Student: What surface does the binder cover on this target, a pathogenesis-related class 10 protein from Hypericum?

Tutor: Mainly one face of the long helix near the target's C-terminus, with neighbouring loops and short helical stretches. Much of it is nonpolar, with charged residues around the rim. All structures and binding effects here come from computation, and none is measured in a laboratory.

Student: These are the sequences I have.

Target: MGVYTTAEEATYRVPAHRMFKALVTERQIVAPKVMPSFFNSMEIVHGDGGVGTVKKANFAQGSGLPFKCMSLRIDALDTEKYYVRSTLFEGEYIGDTLEKIVHEIKMEPLENGCKSTVRSNYHLKPGAVFNEAVAEATKMHSQVLNKAIEEYLLSHPDVCA

Starting binder: MLKEIEEAIERLKGIDDPEFKEPARRAKEFLNRIRRKLENGDTEGLDEEIAFAFSVLRMLLEYEKKAKKR

Structure prediction before any mutation:
Amino acid sequence: MGVYTTAEEATYRVPAHRMFKALVTERQIVAPKVMPSFFNSMEIVHGDGGVGTVKKANFAQGSGLPFKCMSLRIDALDTEKYYVRSTLFEGEYIGDTLEKIVHEIKMEPLENGCKSTVRSNYHLKPGAVFNEAVAEATKMHSQVLNKAIEEYLLSHPDVCA
Amino acid sequence: MLKEIEEAIERLKGIDDPEFKEPARRAKEFLNRIRRKLENGDTEGLDEEIAFAFSVLRMLLEYEKKAKKR
């Protein structure tokens, strides 16, 4: 049973508390506002935003993504240290080649913004072969969306304040 | 399909916003890998890679347009 691990770093010009809200705890509110052509909906379907919360994104047909939805559960959350661990249990090849995907996001305040580190573990089904290009494409998609969210926050100082 | 990929690469070359240059570079590199796979006949799983790449391109172009209007 194999695990494919990726890591990604990014820096943002927005303070950690604002970026963490926009990318994690309030992502279901922010992402559809920033990119309405890509999301039919993004919502909390179980829980209150803490550990055990389940969120579901339904992607718009105009997104062009090869899957229609994605569901995650929050496994750990520390809003003071800007840390979250989530498990994707539906979407992105889960059920075919993958058992699950576990993402860990940690943000570190910087003098003029923050640094984000994302570690992702793709848990393969027995005997499955994972297409690493899919993981790279997912990272590129996230990078673009997160930069667009950063731009939105810079131009709307009251959002995620 | 090769022509669509080459056109996408050309569109990405036109992105000059400093905040999106690195994502654009990364997307071009990804599309170049797809192009090489098509040229070599290595097409297994490639439809899904292409769909992802065009989704990234579409998102990137939409965000660059929005950023320039502010």

Taking each mutant against the best design so far, what happens with R26Y and R70Y together?

Tutor: That mutant is far less likely to bind, by the model. Binder Arg26, in the second helix, forms salt bridges with target Glu8 and Glu136, hydrogen-bonds to Gln143 and lies against Met140. The binder's terminal Arg70 pairs with target Glu151. Tyrosines cannot make those salt bridges, but the mutant has no reliable placement, so their contacts are unknown. We keep the starting design.

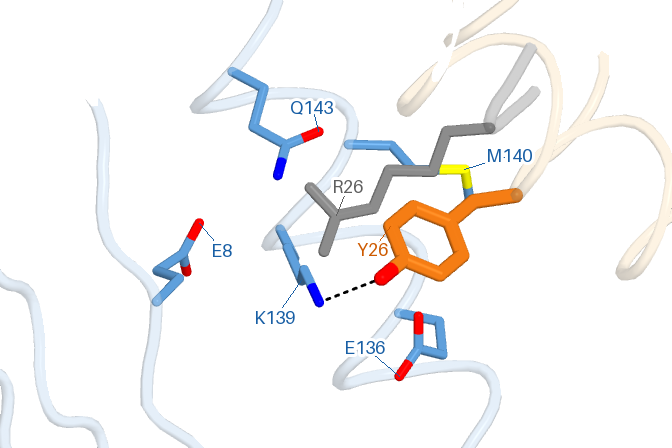
R26Y near target Glu8, Glu136, Met140 and Gln143, with the old side chain gray, the new one orange and target residues blue. Here and below, any dashes link polar atoms that lie close in one sampled model; the text follows the consensus of the predictions, so the two can differ.

Student: What about E19A with Y63M?

Tutor: The pair gives a much better predicted binder and is carried forward. Glu19, in a binder loop, pairs with target Arg13 and Lys147 but also sits near the negative Glu150 and Glu151. Ala19 simply touches Glu151, and binder Phe20 gains contact with target Ala148. In the third helix, Met63 meets target Met35 and Ala148, as the tyrosine does. Relief of charge repulsion may help, though neither swap is isolated.

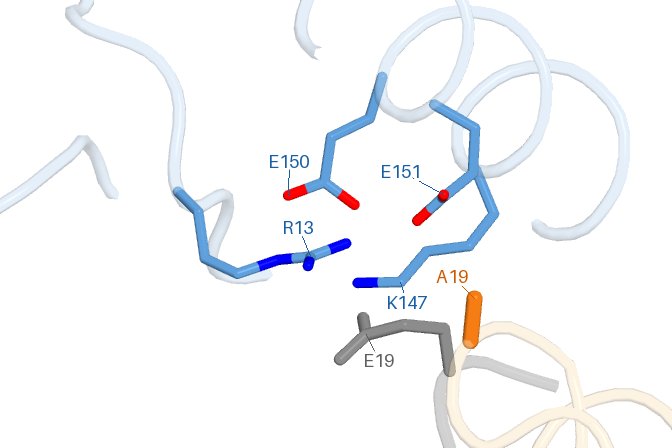
E19A beside target Arg13, Lys147, Glu150 and Glu151.

Student: And if that methionine changes again, with M63E?

Tutor: The model finds it about equally likely to bind. Glutamate still reaches target Met35 and Ala148, perhaps through the nonpolar part of its side chain. Met63 stays for now.

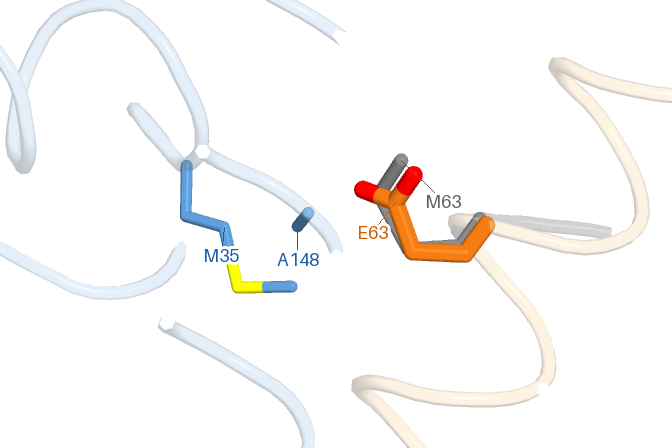
M63E with target Met35 and Ala148.

Student: What does R26K do?

Tutor: It is predicted to destabilize the complex. Lysine keeps the charge but only grazes target Met140 and Gln143, losing both salt bridges and the hydrogen bond. Binder Arg33 picks up target Glu136, apparently without compensating. Arginine's longer reach and broad, hydrogen-bonding tip probably matter here, and it is retained.

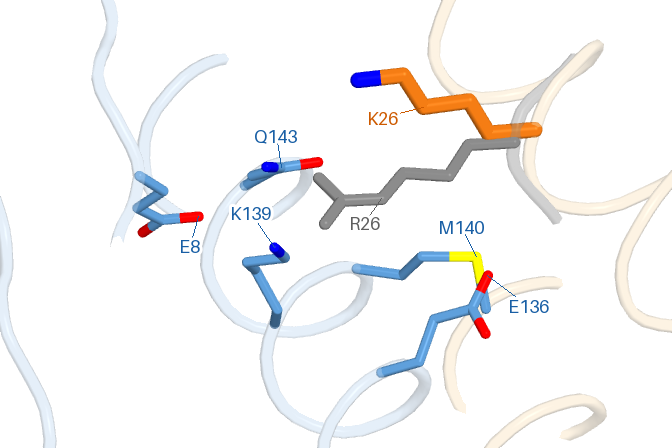
R26K among target Glu8, Glu136, Lys139, Met140 and Gln143.

Student: Suppose F52I is combined with M63E.

Tutor: This mutant is more likely to bind, by the model, and becomes the best design so far. Phe52, in the binder's third helix, touches target Leu65, Pro66, Phe67, Ala137 and Thr138, while Ile52 touches just Pro66 and Ala137. Glu63 keeps the methionine's partners. Since M63E alone changes little, F52I is the likelier cause. A smaller nonpolar group may fit more comfortably between the target's loop and helix, though the contacts do not establish that.

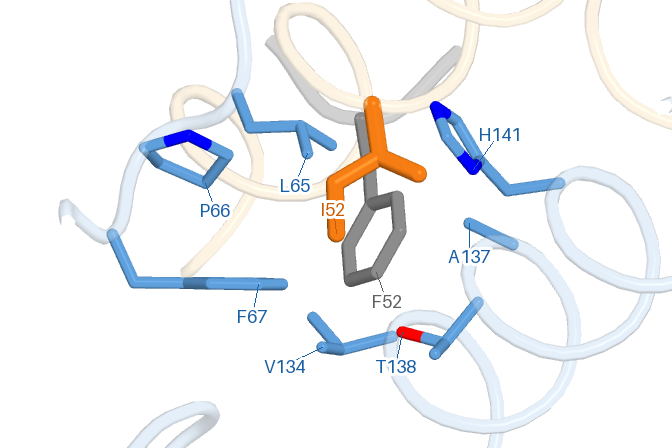
F52I near target Leu65, Pro66, Phe67, Ala137 and Thr138.

Student: How do M59Q and E62Q fare?

Tutor: They make a far poorer predicted binder and are dropped. Met59, in the binder's third helix, nestles among target Met35, Phe38, His141, Val144 and Leu145. Gln59 gains a hydrogen bond to His141 but loses Leu145, while Gln62 preserves the glutamate's hydrogen bond to target Ser37. I suspect the cost of burying a polar amide in a greasy pocket, although the two effects cannot be separated.

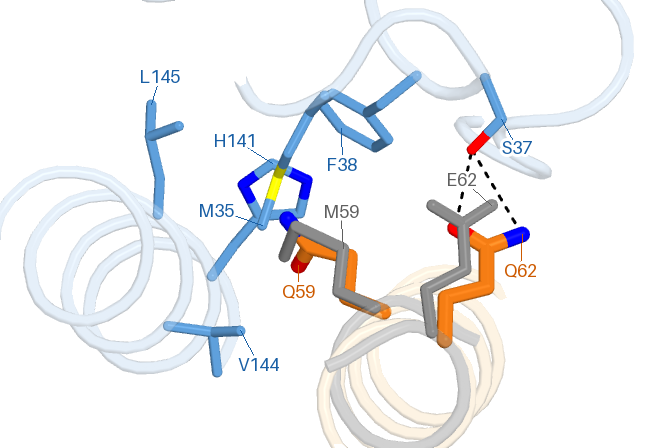
M59Q and E62Q with target Met35, Ser37, Phe38, His141, Val144 and Leu145.

Student: What comes of K37I plus E63Y?

Tutor: Together they are predicted to destabilize the complex greatly, so neither is kept. Lys37, in the binder's second helix, only brushes target Ala133, and isoleucine makes no lasting contact. Tyr63 adds target Glu151 to Met35 and Ala148, while binder Phe30 loses target Ala137. These shifts do not readily explain so large a drop.

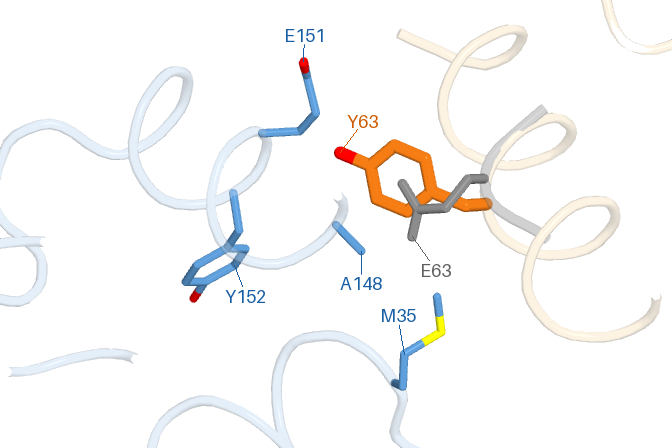
E63Y beside target Met35, Ala148 and Glu151.

Student: And E49Q with M59F?

Tutor: By the model, that mutant is much less likely to bind, and it is set aside. In the binder's third helix, Gln49 keeps target Ala133 but loses Val134. Phe59 touches target Met35, Val144 and Ala148, giving up Phe38, His141 and Leu145, and binder Ser55 loses its hydrogen bond to His141. A rigid ring may be unable to enter where flexible methionine fits, though E49Q could contribute too.

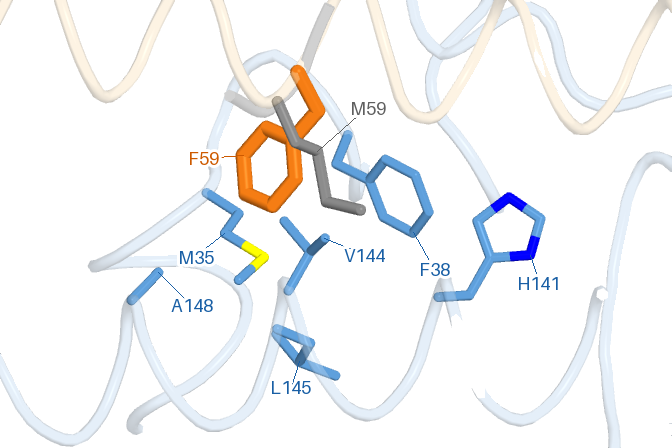
M59F with target Met35, Phe38, His141, Val144, Leu145 and Ala148.

Student: What about reversing a charge with E48K?

Tutor: The complex's predicted stability is essentially unchanged. Early in the binder's third helix, Glu48 rests against target Tyr93, whereas lysine touches Pro66 and forms a salt bridge with Asp96. An exposed ion pair may gain little over contact with water. Glu48 remains.

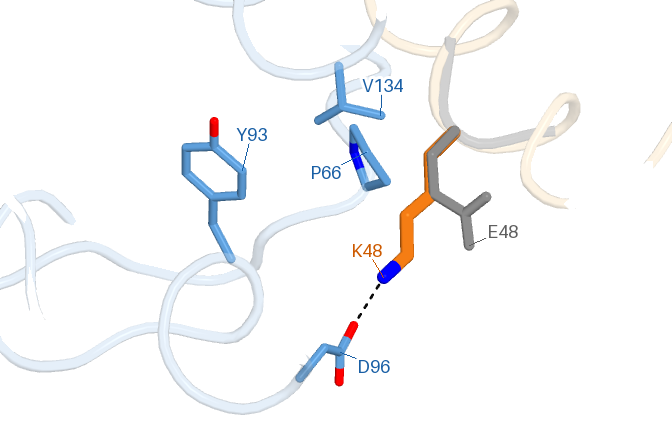
E48K near target Pro66, Tyr93 and Asp96.

Student: How does A19W turn out?

Tutor: It is a poorer predicted binder. Alanine touches only target Glu151, while tryptophan also reaches Lys147, Glu150 and Leu154 and hydrogen-bonds to the Lys147 backbone. However, binder Phe20 loses Glu151, and binder Glu63 now sits near that like charge. The bulky ring may disturb its neighbours, and we keep alanine.

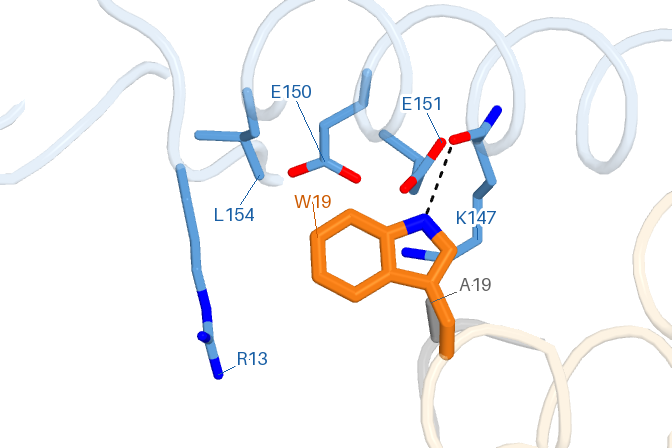
A19W among target Lys147, Glu150, Glu151 and Leu154.

Student: And the pair F20W and R58G?

Tutor: The model makes it less likely to bind, so both are discarded. The binder's loop residue Phe20 covers target Val144, Lys147, Ala148 and Glu151, but tryptophan keeps only Lys147 and Ala148. Glycine removes binder Arg58's hydrogen bond to the target's Gly62 backbone and may loosen the third helix. Either swap could be responsible.

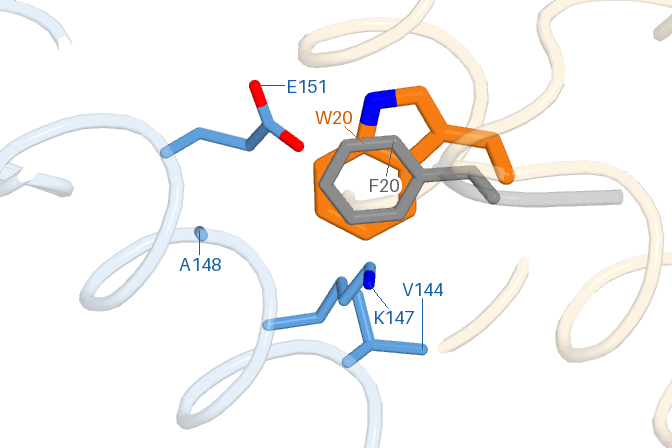
F20W against target Val144, Lys147, Ala148 and Glu151.

Student: What is the effect of V56L?

Tutor: The swap is predicted to destabilize the complex. Val56, midway along the binder's third helix, sits against target Met140 and His141. Leucine adds Val144, while binder Arg33 replaces Arg26 as the partner of target Glu136. The extra length may crowd a close fit between helices. Valine stays.

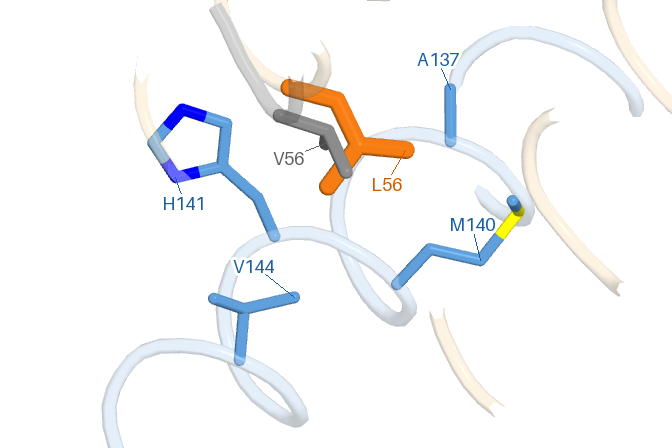
V56L with target Met140, His141 and Val144.

Student: What happens with P23Q?

Tutor: It is neither a better nor a poorer predicted binder, so proline remains. This position in the binder's second helix trades contact with target Gln143 for Val144. Binder Arg26 loses its bonds to target Gln143 and Glu136, with binder Arg33 again taking up Glu136. That exchange alone therefore probably does not explain the V56L result.

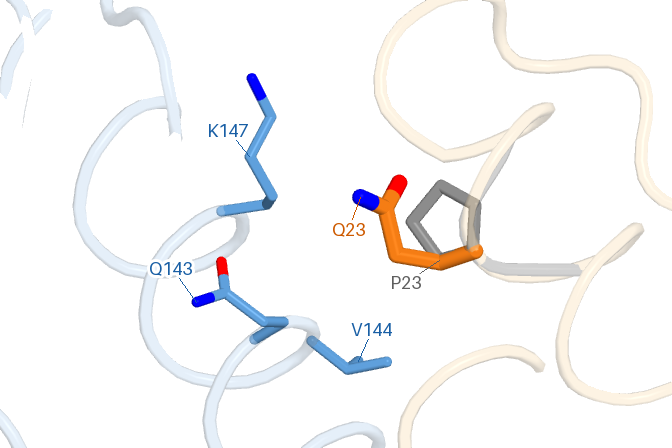
P23Q beside target Gln143 and Val144.

Student: And E62F?

Tutor: The likelihood of binding holds about level, by the model. Binder Glu62's hydrogen bond to target Ser37 gives way to a ring lying against Met35 and Pro36. This edge of the site seems to accept either kind of contact, and the swap is not adopted.

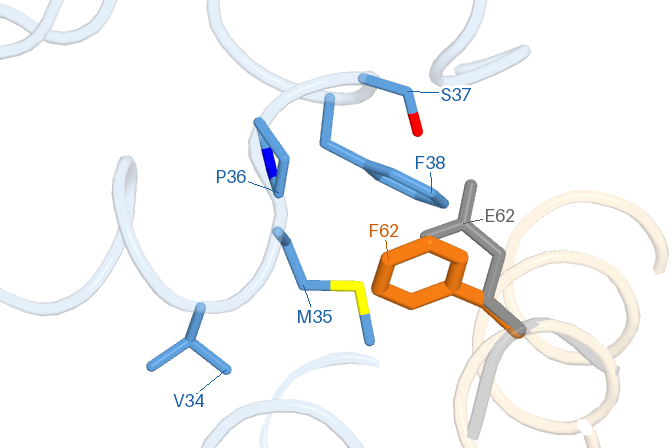
E62F near target Met35, Pro36 and Ser37.

Student: How about E22A?

Tutor: Predicted stability hardly moves. Glu22, in the binder's second helix, only skims target Gln143, and alanine has no consistent partner, so there seems little to lose. The best design so far keeps Glu22.

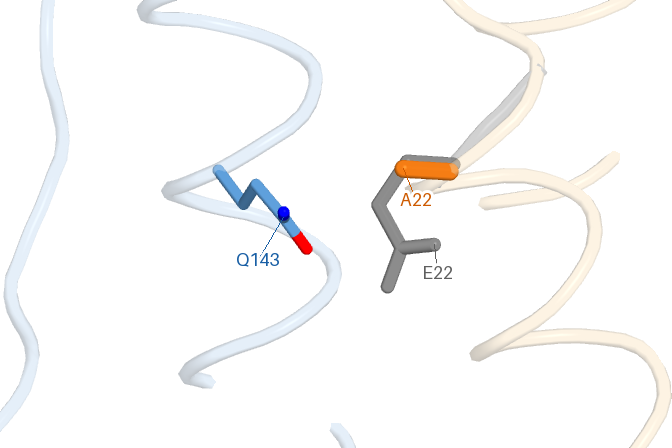
E22A with target Gln143.

Student: What do E48F and R58T give?

Tutor: A poorer predicted binder, which is not carried forward. Binder Phe48 extends the glutamate's contact with target Tyr93 to Pro66 and Phe67. Binder Thr58 scarcely reaches target Gly62, losing the arginine's backbone hydrogen bond. That loss may outweigh the added packing, but the ring itself could also be unfavorable.

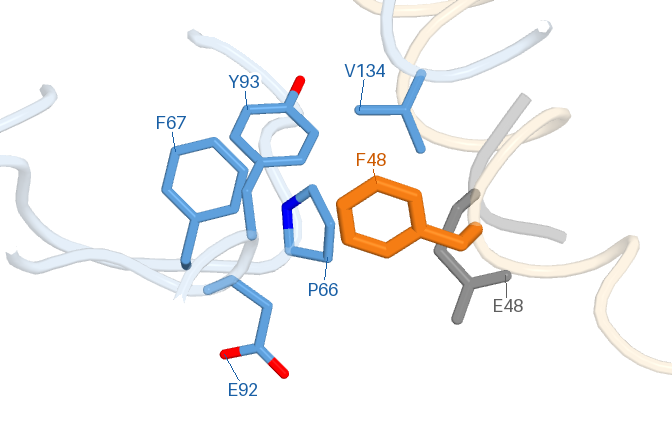
E48F by target Pro66, Phe67 and Tyr93.

Student: And F20Y together with R58Y?

Tutor: A large destabilization of the complex is predicted, and both are left behind. Binder Tyr20 holds target Val144 and Lys147 but loses Ala148 and Glu151. Binder Tyr58 lies against target Gly64 without the hydrogen bond to Gly62, and binder Glu62 loses its bond to target Ser37. Every mutant replacing Arg58 fares worse, but each carries a second swap, so its importance remains an inference.

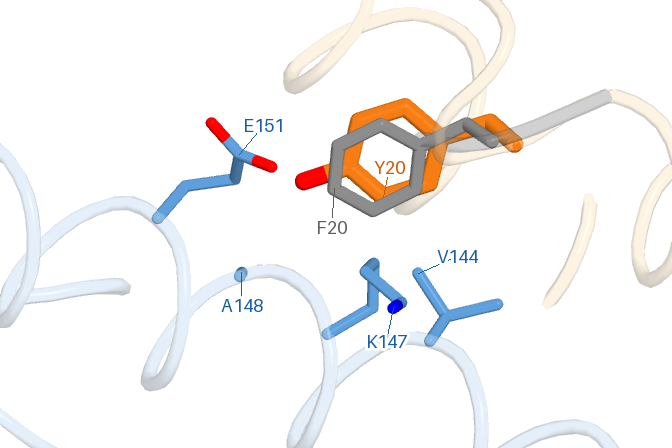
F20Y against target Val144, Lys147, Ala148 and Glu151.

Student: What does E49A do?

Tutor: It is predicted to stabilize the complex, and it is kept. Binder Ala49 touches target Ala133 and Val134, just as the glutamate does. Elsewhere, the binder's Gly45 backbone gains a hydrogen bond to target Asn131, binder Ala27 meets target Met140, and binder Glu48 meets target Pro66. Removing a long, charged side chain from this nonpolar spot may let the surfaces settle together.

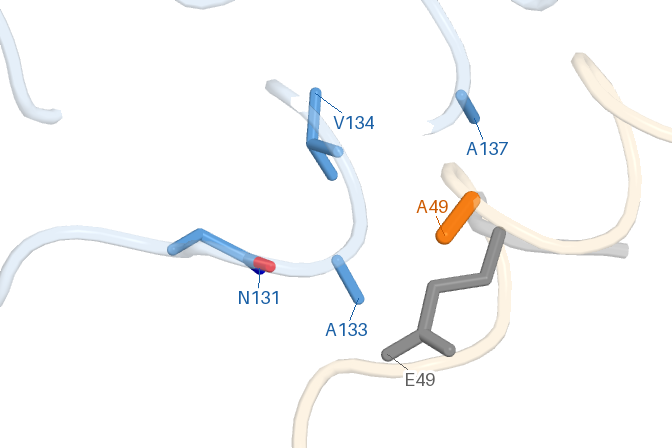
E49A near target Asn131, Ala133 and Val134.

Student: Which design is best overall?

Tutor: The one carrying E19A, E49A, F52I and Y63E. It is a far better predicted binder than the start, with a confidently modelled interface.

Final binder: MLKEIEEAIERLKGIDDPAFKEPARRAKEFLNRIRRKLENGDTEGLDEAIAIAFSVLRMLLEEEKKAKKR

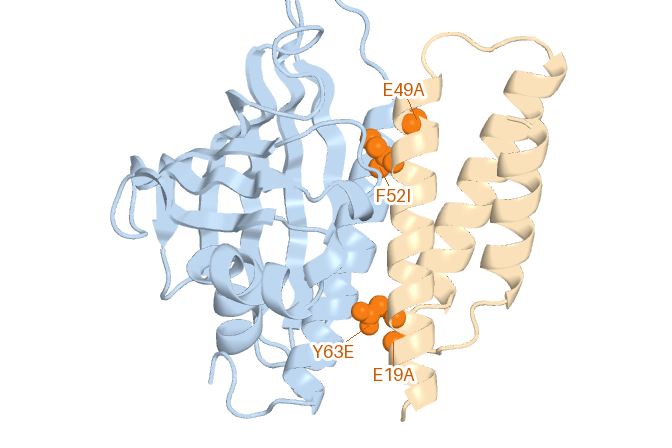
The final complex, with the target pale blue, the binder pale orange and side chains that differ from the start as orange spheres.

Student: So what does this target want from a binder?

Tutor: The predictions favor a nonpolar core of modestly sized side chains along the binder's third helix: Ala49 against target Ala133 and Val134, Ile52 between Pro66 and Ala137, Val56 against Met140 and His141, and Met59 in the pocket by Phe38 and Leu145. Binder Phe20 and Phe30 cover further stretches of the target's long helix.

Around that core, they favor arginine at binder position 26, reaching target Glu8 and Glu136, and probably a small, uncharged residue at 19. The cases for Phe20, Met59 and Arg58 rest on paired swaps, and Phe30 is never varied. Binder positions 22, 23, 48, 62 and 63 each tolerate at least one substitution.

The predictions argue against lysine at binder position 26, extra bulk at 19 or 56 and, less certainly, a larger ring at 20 or an amide or ring at 59. Above all, avoid adding contacts for their own sake, since several mutants touch more of the target and are still poorer predicted binders.